# Fitting a minibinder to a cyclic nucleotide-binding domain

A tryptophan, the only one in the target sequence, sits in a loop near the N terminus. The site around it includes nonpolar side chains on strands and extends to a helical surface bearing leucines, lysines and arginines. The target is a cyclic nucleotide-binding domain-containing protein from an Alphaproteobacteria bacterium, and its partner is a minibinder of 93 residues.

Target sequence: MRADDEWNFRDFEDGEVIFNVGDPGDEAYVIRTGSVDIVIEKDGNQDVVETLAQGDFLGEMALVDEEPRSASAIARGTVSCAVFSKEEIDRSLENSDLLTYALVKLLTKRLRKATAS

Starting binder: SVRIFAELLRDKDDPNRLYIRFTFPNRTLDYRVSKYGVLMVFVEISDKTKFAAVADQSDDDPNIFTIKAETVVDGVTTSKEVSLPLGETRSLN

Structure prediction before any mutation:
């Protein structure tokens, strides 16, 4: 995404779910304002495992694999995000040189393997 | 031209925490450094002026960032890349 592209912004109210565990992951986000809690279910309880802030990426892994969301993302206070579809990311990579595309795909696959149990 | 600056700062209350402070004509925005050392910025400065940037923490020196920035003014895009050490300020446009 470049500065001269049309940006797709989406706003969320406090406590609004951005995505749930198990959802298909065809979008990623960059937090522009506000904070987002990453929540998992453990032993029947919801645990906040991380709080993301403006400038952070959210949901990026689902764009490079075909797995459902592994956690829920919930707005803490009012949040604005820039939203990217898988199609937009694929177009951006397609317009890059072949080495950059290959490295991004290789590193993502390595990251998924490193975090799999 | 639109004046945009970045400054890399250490939190006075938490010496392990860094931020990047972006200064625009009408406001200042602080971005904490994430655990991954990469952050992306999207700011609509006005109806005709947009700013986007990626800040990437150096693997060799965690107190230095590379910032790649793009500014659009009335549909004209300019790009700049700067090295931003801790405690210093750089113009991004």
């Amino acid at each position: 995404m470049r500065a001269d592209d049309e940006w797709n912004f989406r706003d969320f109210e406090d406590g609004e779910v951005i995505f749930n565990v198990g959802d298909p992951g065809d979008e990623a986000y960059v937090i522009r304002t506000g904070s987002v809690d990453i929540v998992i279910e453990k032993d029947g309880n919801q645990d906040v495992v991380e709080t993301l802030a403006q400038g952070d990426f959210l949901g990026e892994m689902a764009l490079v694999d075909e797995e459902p969301r592994s956690a829920s993302a919930i707005a803490r206070g009012t949040v604005s995000c820039a939203v990217f579809s898988k199609e937009e990311i694929d177009r951006s990579l397609e317009n890059s040189d072949l080495l950059t595309y290959a490295l991004v795909k290789l590193l993502t696959k390595r990251l998924r393997k490193a975090t799999a149990s | 031209s639109v004046r945009i600056f970045a400054e890399l700062l250490r939190d006075k209350d938490d010496p392990n925490r860094l931020y990047i402070r972006f200064t625009f004509p009408n406001r200042t925005l602080d971005y904490r450094v994430s655990k991954y050392g990469v952050l992306m910025v999207f700011v609509e400065i006005s109806d005709k002026t947009k700013f986007a940037a990626v800040a990437d923490q150096s693997d060799d020196d965690p107190n230095i960032f590379t910032i790649k920035a793009e500014t659009v003014v009335d549909g004209v895009t300019t790009s700049k890349e700067v090295s931003l050490p801790l405690g210093e300020t750089r113009s991004l446009n």

Every structure here is predicted, and every outcome is inferred from those structures rather than measured. Each mutant is made from, and compared with, the best design so far, called the parent. The first parent is the starting binder, which has no reliably modelled position on the target.

## 1. Y31W

The substitution Y31W, in the binder's third strand, comes out behind in the prediction. It enlarges an aromatic side chain, but neither version docks convincingly, so there are no contacts to explain the difference. The starting binder remains the parent.

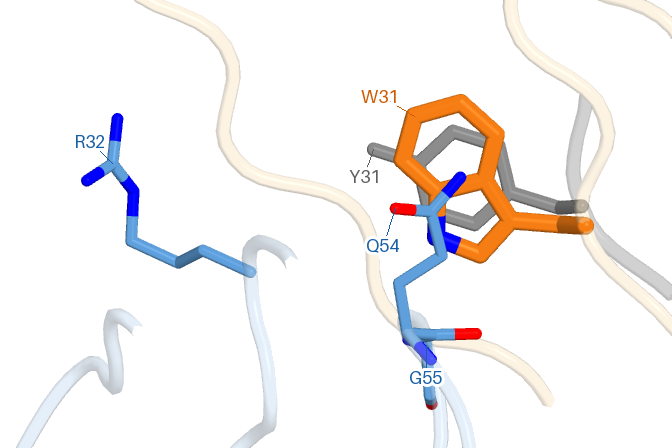
Y31W beside target Arg32, Gln54 and Gly55, with the old side chain gray, the new one orange and target residues blue. Each close-up shows one of several predicted models, with close polar atoms joined by dashes; the text goes by what most predictions agree on, which may be fewer bonds.

## 2. R3L+D59W+V72L

R3L+D59W+V72L is predicted to be advantageous, and the binder now takes up a defined position. Its Leu72, in the sixth strand, rests against target Ala3 and Asp4, while its loop residues Leu3 and Trp59 make no consistent contact. The longer reach of leucine at position 72 may help, although no substitution is tested alone. All three pass into the new parent.

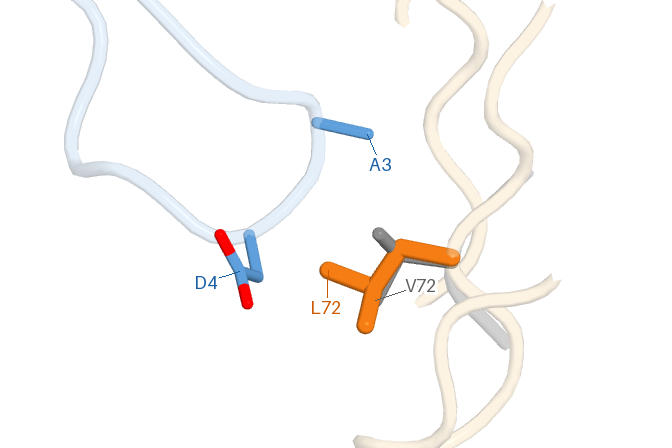
V72L with target Ala3 and Asp4.

## 3. E70D

With E70D, predicted binding is essentially unchanged. Binder Glu70, in the sixth strand, forms a salt bridge with target Arg2 and a hydrogen bond to the Ala3 backbone; the shorter aspartate touches target Leu98 instead. Gains elsewhere may compensate, including a salt bridge from binder Lys35 to target Glu50. The parent keeps Glu70.

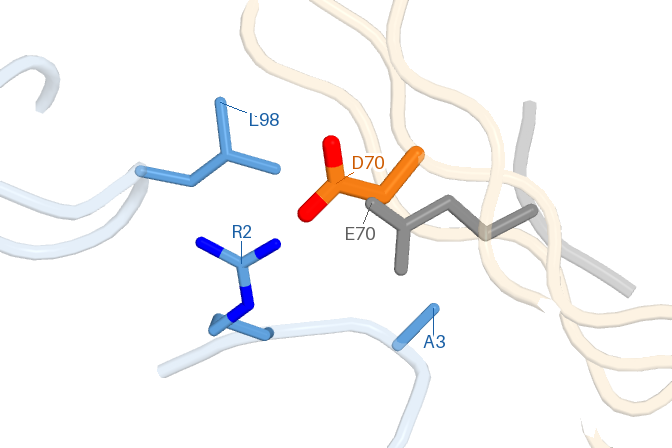
E70D with target Arg2, Ala3 and Leu98.

## 4. L39N+F42L+K50R

The predicted effect of L39N+F42L+K50R is negative. In the parent's fourth strand, Leu39 lies against target Gly55, and Phe42 nestles among target Met1, Trp7, Val30, Ala82 and Phe84. Binder Lys50, in the fifth strand, bonds to the target's N-terminal loop. The mutant cannot be placed reliably. Leucine may fill the ring's space poorly, but any of the three changes could be responsible.

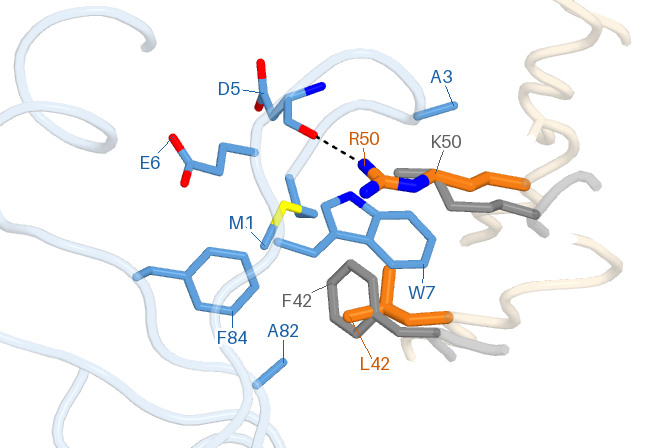
F42L+K50R with target residues including Ala3, Asp5, Trp7 and Phe84.

## 5. K50W

K50W is predicted to destabilize the complex severely. Binder Lys50 lies along target Trp7 and hydrogen-bonds to the backbone of target Ala3 and Asp5; with tryptophan, no dependable binding mode remains. A flexible chain ending in an amino group suits backbone carbonyls, and a rigid indole probably cannot reproduce that fit.

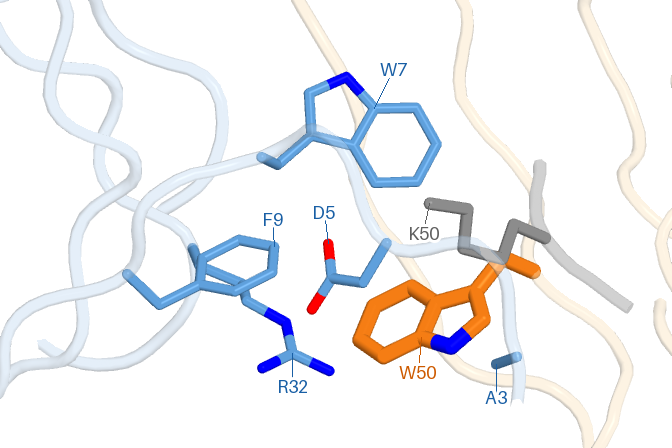
K50W with target Ala3, Asp5, Trp7, Phe9 and Arg32.

## 6. K35V+L39M+K50E

K35V+L39M+K50E comes out far behind in the prediction and has no settled position. In the parent, loop residue Lys35 only grazes target Glu50, and Leu39 meets target Gly55. Glutamate cannot donate the hydrogen bonds of binder Lys50 and would bring negative charge to an acidic target loop. That is a plausible cause, though the other substitutions may contribute.

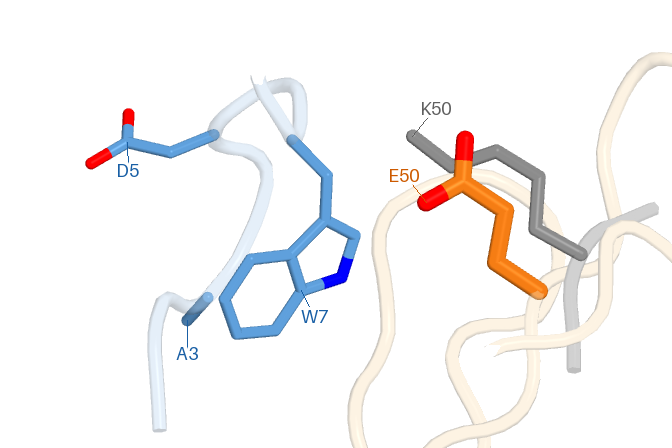
K50E with target Ala3, Asp5 and Trp7.

## 7. K68V

K68V is predicted to stabilize the complex greatly. Binder Lys68, in the sixth strand, has no lasting target contact, whereas valine meets the target's helical Leu98 and Tyr101. Valine favors strands and probably suits this nonpolar patch better than a charged chain does.

The interface also shifts. Binder Tyr36 gains contact with target Leu106, Lys109 and Arg110, while salt bridges from binder Arg32 to target Asp56 and from binder Glu70 to target Arg2 disappear. This mutant becomes the parent.

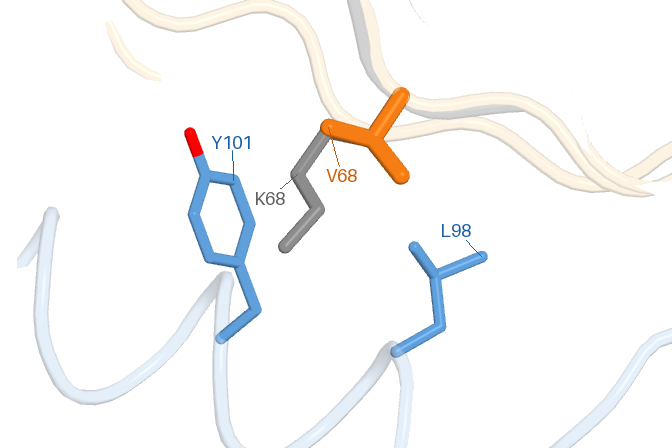
K68V with target Leu98 and Tyr101, the old binder superimposed on the new pose.

## 8. S58D

Predicted binding is greatly improved by S58D. Neither serine nor aspartate at this loop position touches the target consistently, so contacts do not explain the gain. Aspartate might shape the loop, or be attracted from a distance to target Lys109, Arg112 and Lys113, against which binder Trp59 lies. Asp58 is carried forward in the new parent.

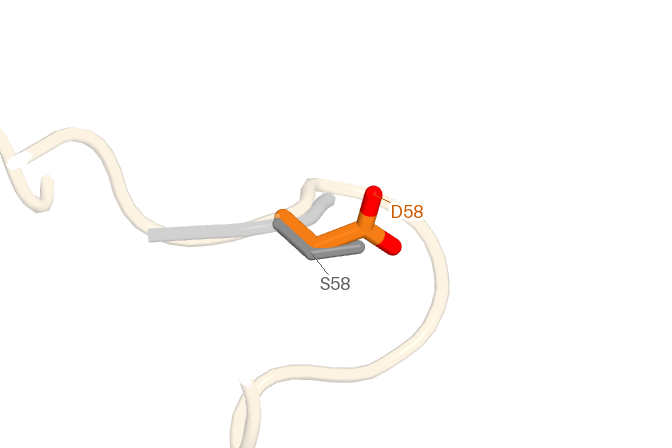
S58D, with no target residue near enough to be drawn.

## 9. Y31Q

Y31Q is predicted to be highly damaging. Binder Tyr31 covers target Gln54 and Gly55. Glutamine still touches the former and hydrogen-bonds to the backbone of the latter, while binder Phe42 loses a contact with target Arg32. The new bond apparently cannot replace a flat ring lying over the backbone that glycine leaves exposed.

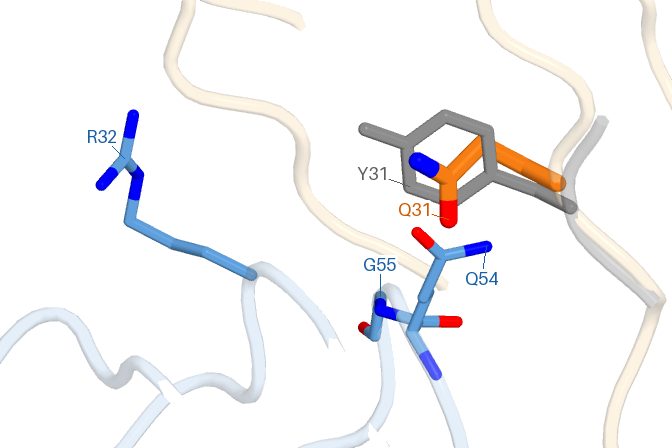
Y31Q with target Arg32, Gln54 and Gly55.

## 10. Y31F+Y36D+Q57R

For Y31F+Y36D+Q57R, predicted binding is reduced. Binder Phe31 keeps the tyrosine's contacts, and Arg57 keeps the hydrogen bond from its backbone to target Lys109. Binder Tyr36 spans target Leu106, Lys109, Arg110 and Lys113 and hydrogen-bonds to Arg110; aspartate touches Leu106 and forms salt bridges with Arg110 and Lys113. These charge pairs may not repay the lost ring surface, but the three effects cannot be separated.

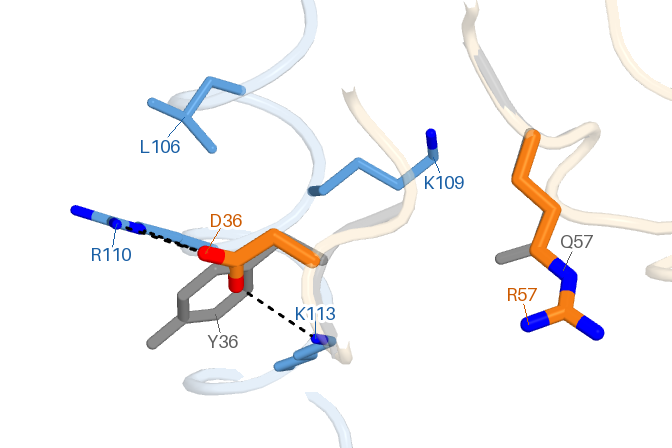
Y36D+Q57R with target Leu106, Lys109, Arg110 and Lys113.

## 11. D30G+M40Q+T77Q

D30G+M40Q+T77Q has a strongly negative predicted effect, leaving no credible docking. Binder Met40 sits among target Val30, Phe57, Leu98 and Leu99 and pairs its backbone with that of Gly55. Binder Asp30 bonds through its backbone to target Gln54, while binder Thr77 merely brushes target Ala3 and Asp4. A polar amide in the nonpolar cluster is a likely liability, and glycine may also loosen the third strand.

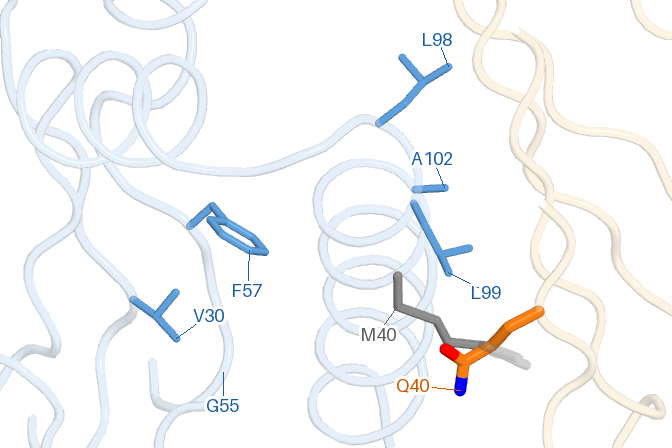
M40Q with target Val30, Gly55, Phe57, Leu98, Leu99 and Ala102.

## 12. Y36R

Y36R is predicted to be tolerated. Arginine trades the tyrosine's helical contacts for salt bridges with target Glu50 and Glu60, contact with Leu52 and a hydrogen bond to the Phe57 backbone. However, it lies near the like charge of target Arg110, and binder Lys35 loses its own bridge to Glu50. Gains and losses seem to cancel, and the parent retains Tyr36.

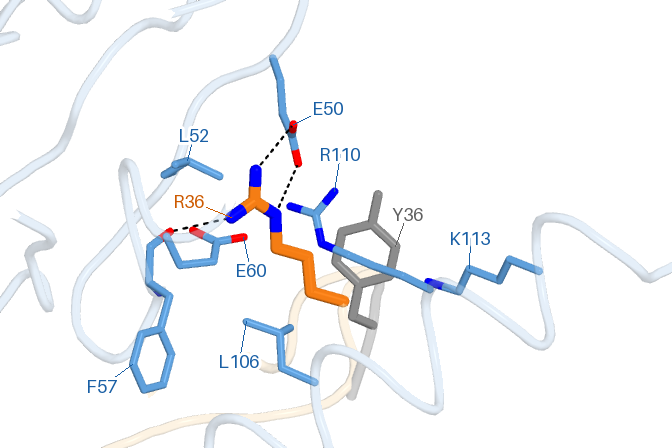
Y36R with target residues including Glu50, Leu52, Phe57, Glu60 and Arg110.

## 13. F42W+E44L+A52L

F42W+E44L+A52L is predicted to destabilize the complex. Binder Trp42 keeps most of the phenylalanine's neighbors but loses target Phe9. Binder Leu44 touches target Trp7 and Phe9, as glutamate does. Binder Leu52 reaches beyond target Ala3 to Arg2 and Leu98, while binder Glu70 parts from Arg2. The added bulk may crowd this region, though no single substitution can be blamed.

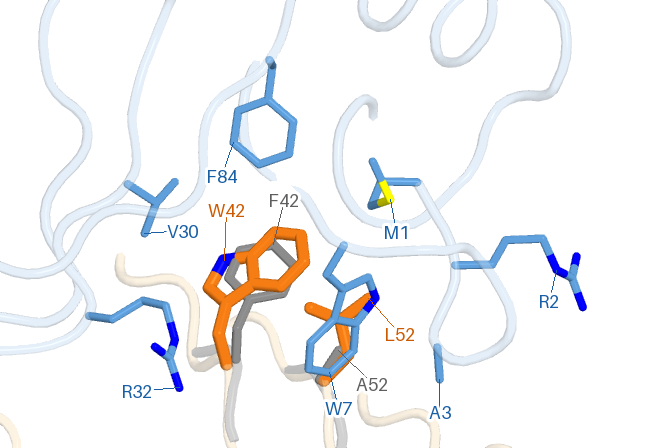
F42W+A52L with target residues including Arg2, Ala3, Trp7 and Phe84.

## 14. F42Y+F51V+W59Y

With F42Y+F51V+W59Y, predicted binding is sharply reduced and the binder's placement becomes uncertain. Tyrosine would add a hydroxyl to the largely nonpolar pocket around binder Phe42. Binder Phe51 hardly reaches target Trp7 but might support the binder's fold, and replacing binder Trp59 shrinks the ring offered to target Lys109, Arg112 and Lys113. Each could contribute.

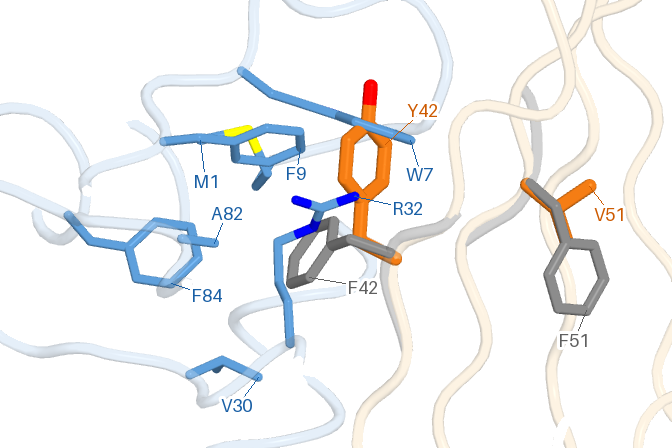
F42Y+F51V overlaid on the parent's pose, with target residues including Trp7, Phe9, Val30 and Phe84.

## 15. D30E+F42N+F51E

D30E+F42N+F51E is predicted to be severely damaging, with no trustworthy arrangement of the two chains. Binder Asp30 uses its backbone to bond to target Gln54, which glutamate could in principle also do. The likelier cause is the exchange of two phenylalanines for polar residues, especially binder Phe42 in the pocket beside target Trp7, although the changes are not tested separately.

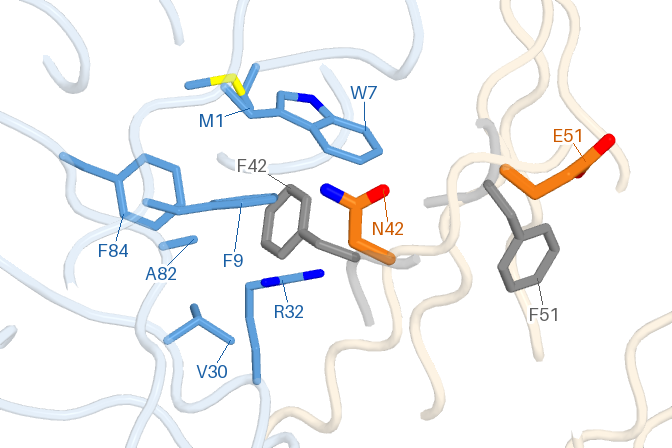
F42N+F51E overlaid on the parent's pose, with target residues including Met1, Trp7, Ala82 and Phe84.

## 16. D56V

D56V comes out behind in the prediction. Binder Asp56, in the fifth strand, forms salt bridges with target Lys105 and Lys109. Valine touches target Tyr101 and Lys105, and binder Val38 gains contact with Lys109, but both bridges vanish. Complementary charge appears to be worth more here than added nonpolar contact.

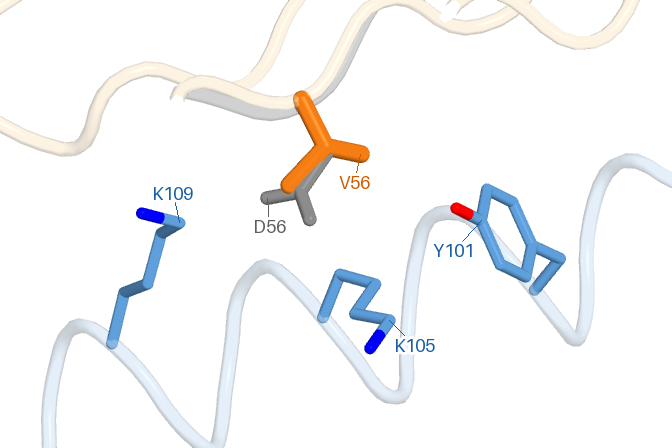
D56V with target Tyr101, Lys105 and Lys109.

## 17. V54Y

The predicted effect of V54Y is about neutral. Both side chains reach from the binder's fifth strand to target Leu98, Tyr101 and Ala102. The ring finds no new partner, and some contacts elsewhere lapse, including the hydrogen bond from binder Tyr36 to target Arg110. There seems to be room for bulk but no reward for it, and Val54 stays.

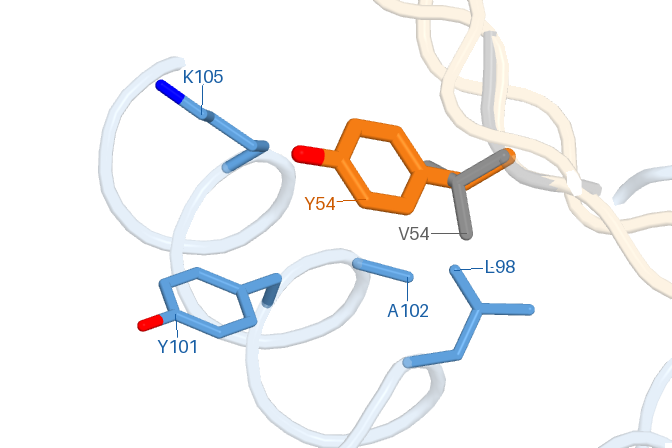
V54Y with target Leu98, Tyr101, Ala102 and Lys105.

## 18. Q57L

Q57L is predicted to destabilize the complex greatly. The hydrogen bond from this fifth-strand residue's backbone to target Lys109 survives, but binder Trp59 loses contact with that lysine. So modest a change in contacts does not readily explain the result. Glutamine may help to position the adjoining loop.

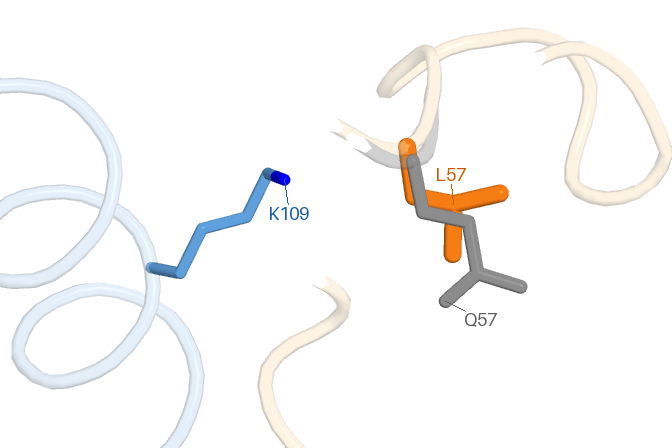
Q57L with target Lys109.

## 19. Y31N

Y31N falls far behind the parent in the prediction. Asparagine hydrogen-bonds to target Gln54 but gives up the ring's cover of Gln54 and Gly55. Other contacts shift too: binder Ala52 gains target Trp7, while binder Phe42 loses target Met1 and binder Tyr36 loses its bond to target Arg110. As with Y31Q, an amide seems a poor replacement for the ring.

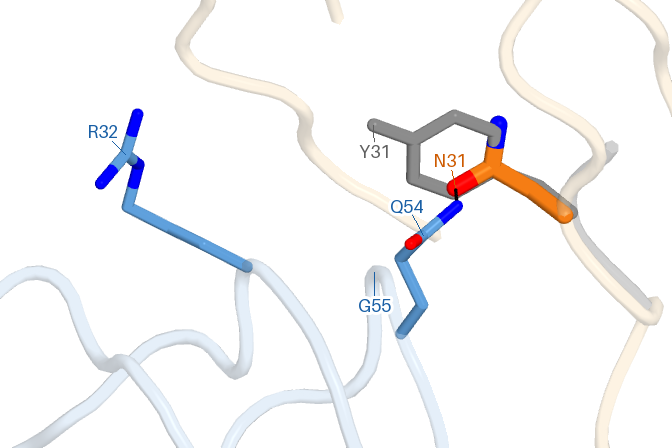
Y31N with target Arg32, Gln54 and Gly55.

## The final design and what the target favors

The best design is mutant 8, which carries R3L+S58D+D59W+K68V+V72L. Its interface is modelled with confidence, and its predicted binding is greatly improved over the start.

Final binder: SVLIFAELLRDKDDPNRLYIRFTFPNRTLDYRVSKYGVLMVFVEISDKTKFAAVADQDWDDPNIFTIVAETLVDGVTTSKEVSLPLGETRSLN

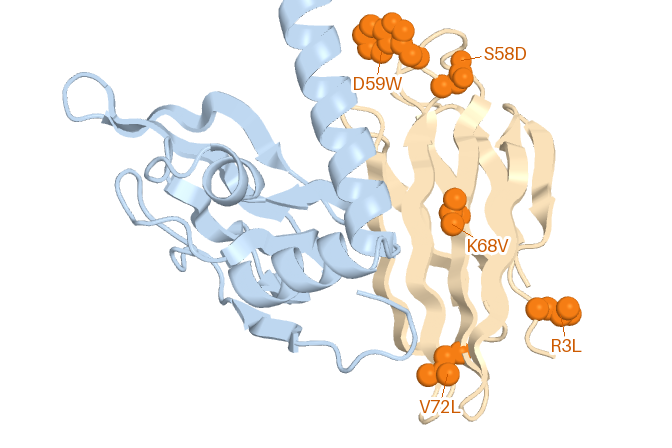
The final complex, with the target pale blue, the binder pale orange and side chains that differ from the start as orange spheres.

The predictions favor a binder with a nonpolar center. Binder Phe42 occupies the pocket lined by target Trp7, Phe9, Val30 and Phe84, and binder Met40 lies between the target's strands and helical leucines. Binder Val54 and Val68 cover target Leu98 and Tyr101; position 54 also accepts tyrosine, while at 68 valine is strongly preferred to lysine. Binder Tyr31 supplies a ring over target Gln54 and Gly55.

Around this center, the predictions favor binder Lys50 at the target's acidic N-terminal loop and binder Asp56 at target Lys105 and Lys109. Binder Tyr36 and Trp59 lie against the basic helical surface, with arginine an even trade at 36. Binder Gln57 and Asp58 are also strongly preferred to the alternatives tried singly, although their side chains have no evident target partner.

The clearest changes to avoid in the binder are amides at 31, tryptophan at 50, valine at 56 and leucine at 57. Replacing Phe42, making Met40 polar and reversing the charge at 50 also look unfavorable in the predictions, although that evidence comes only from combined substitutions.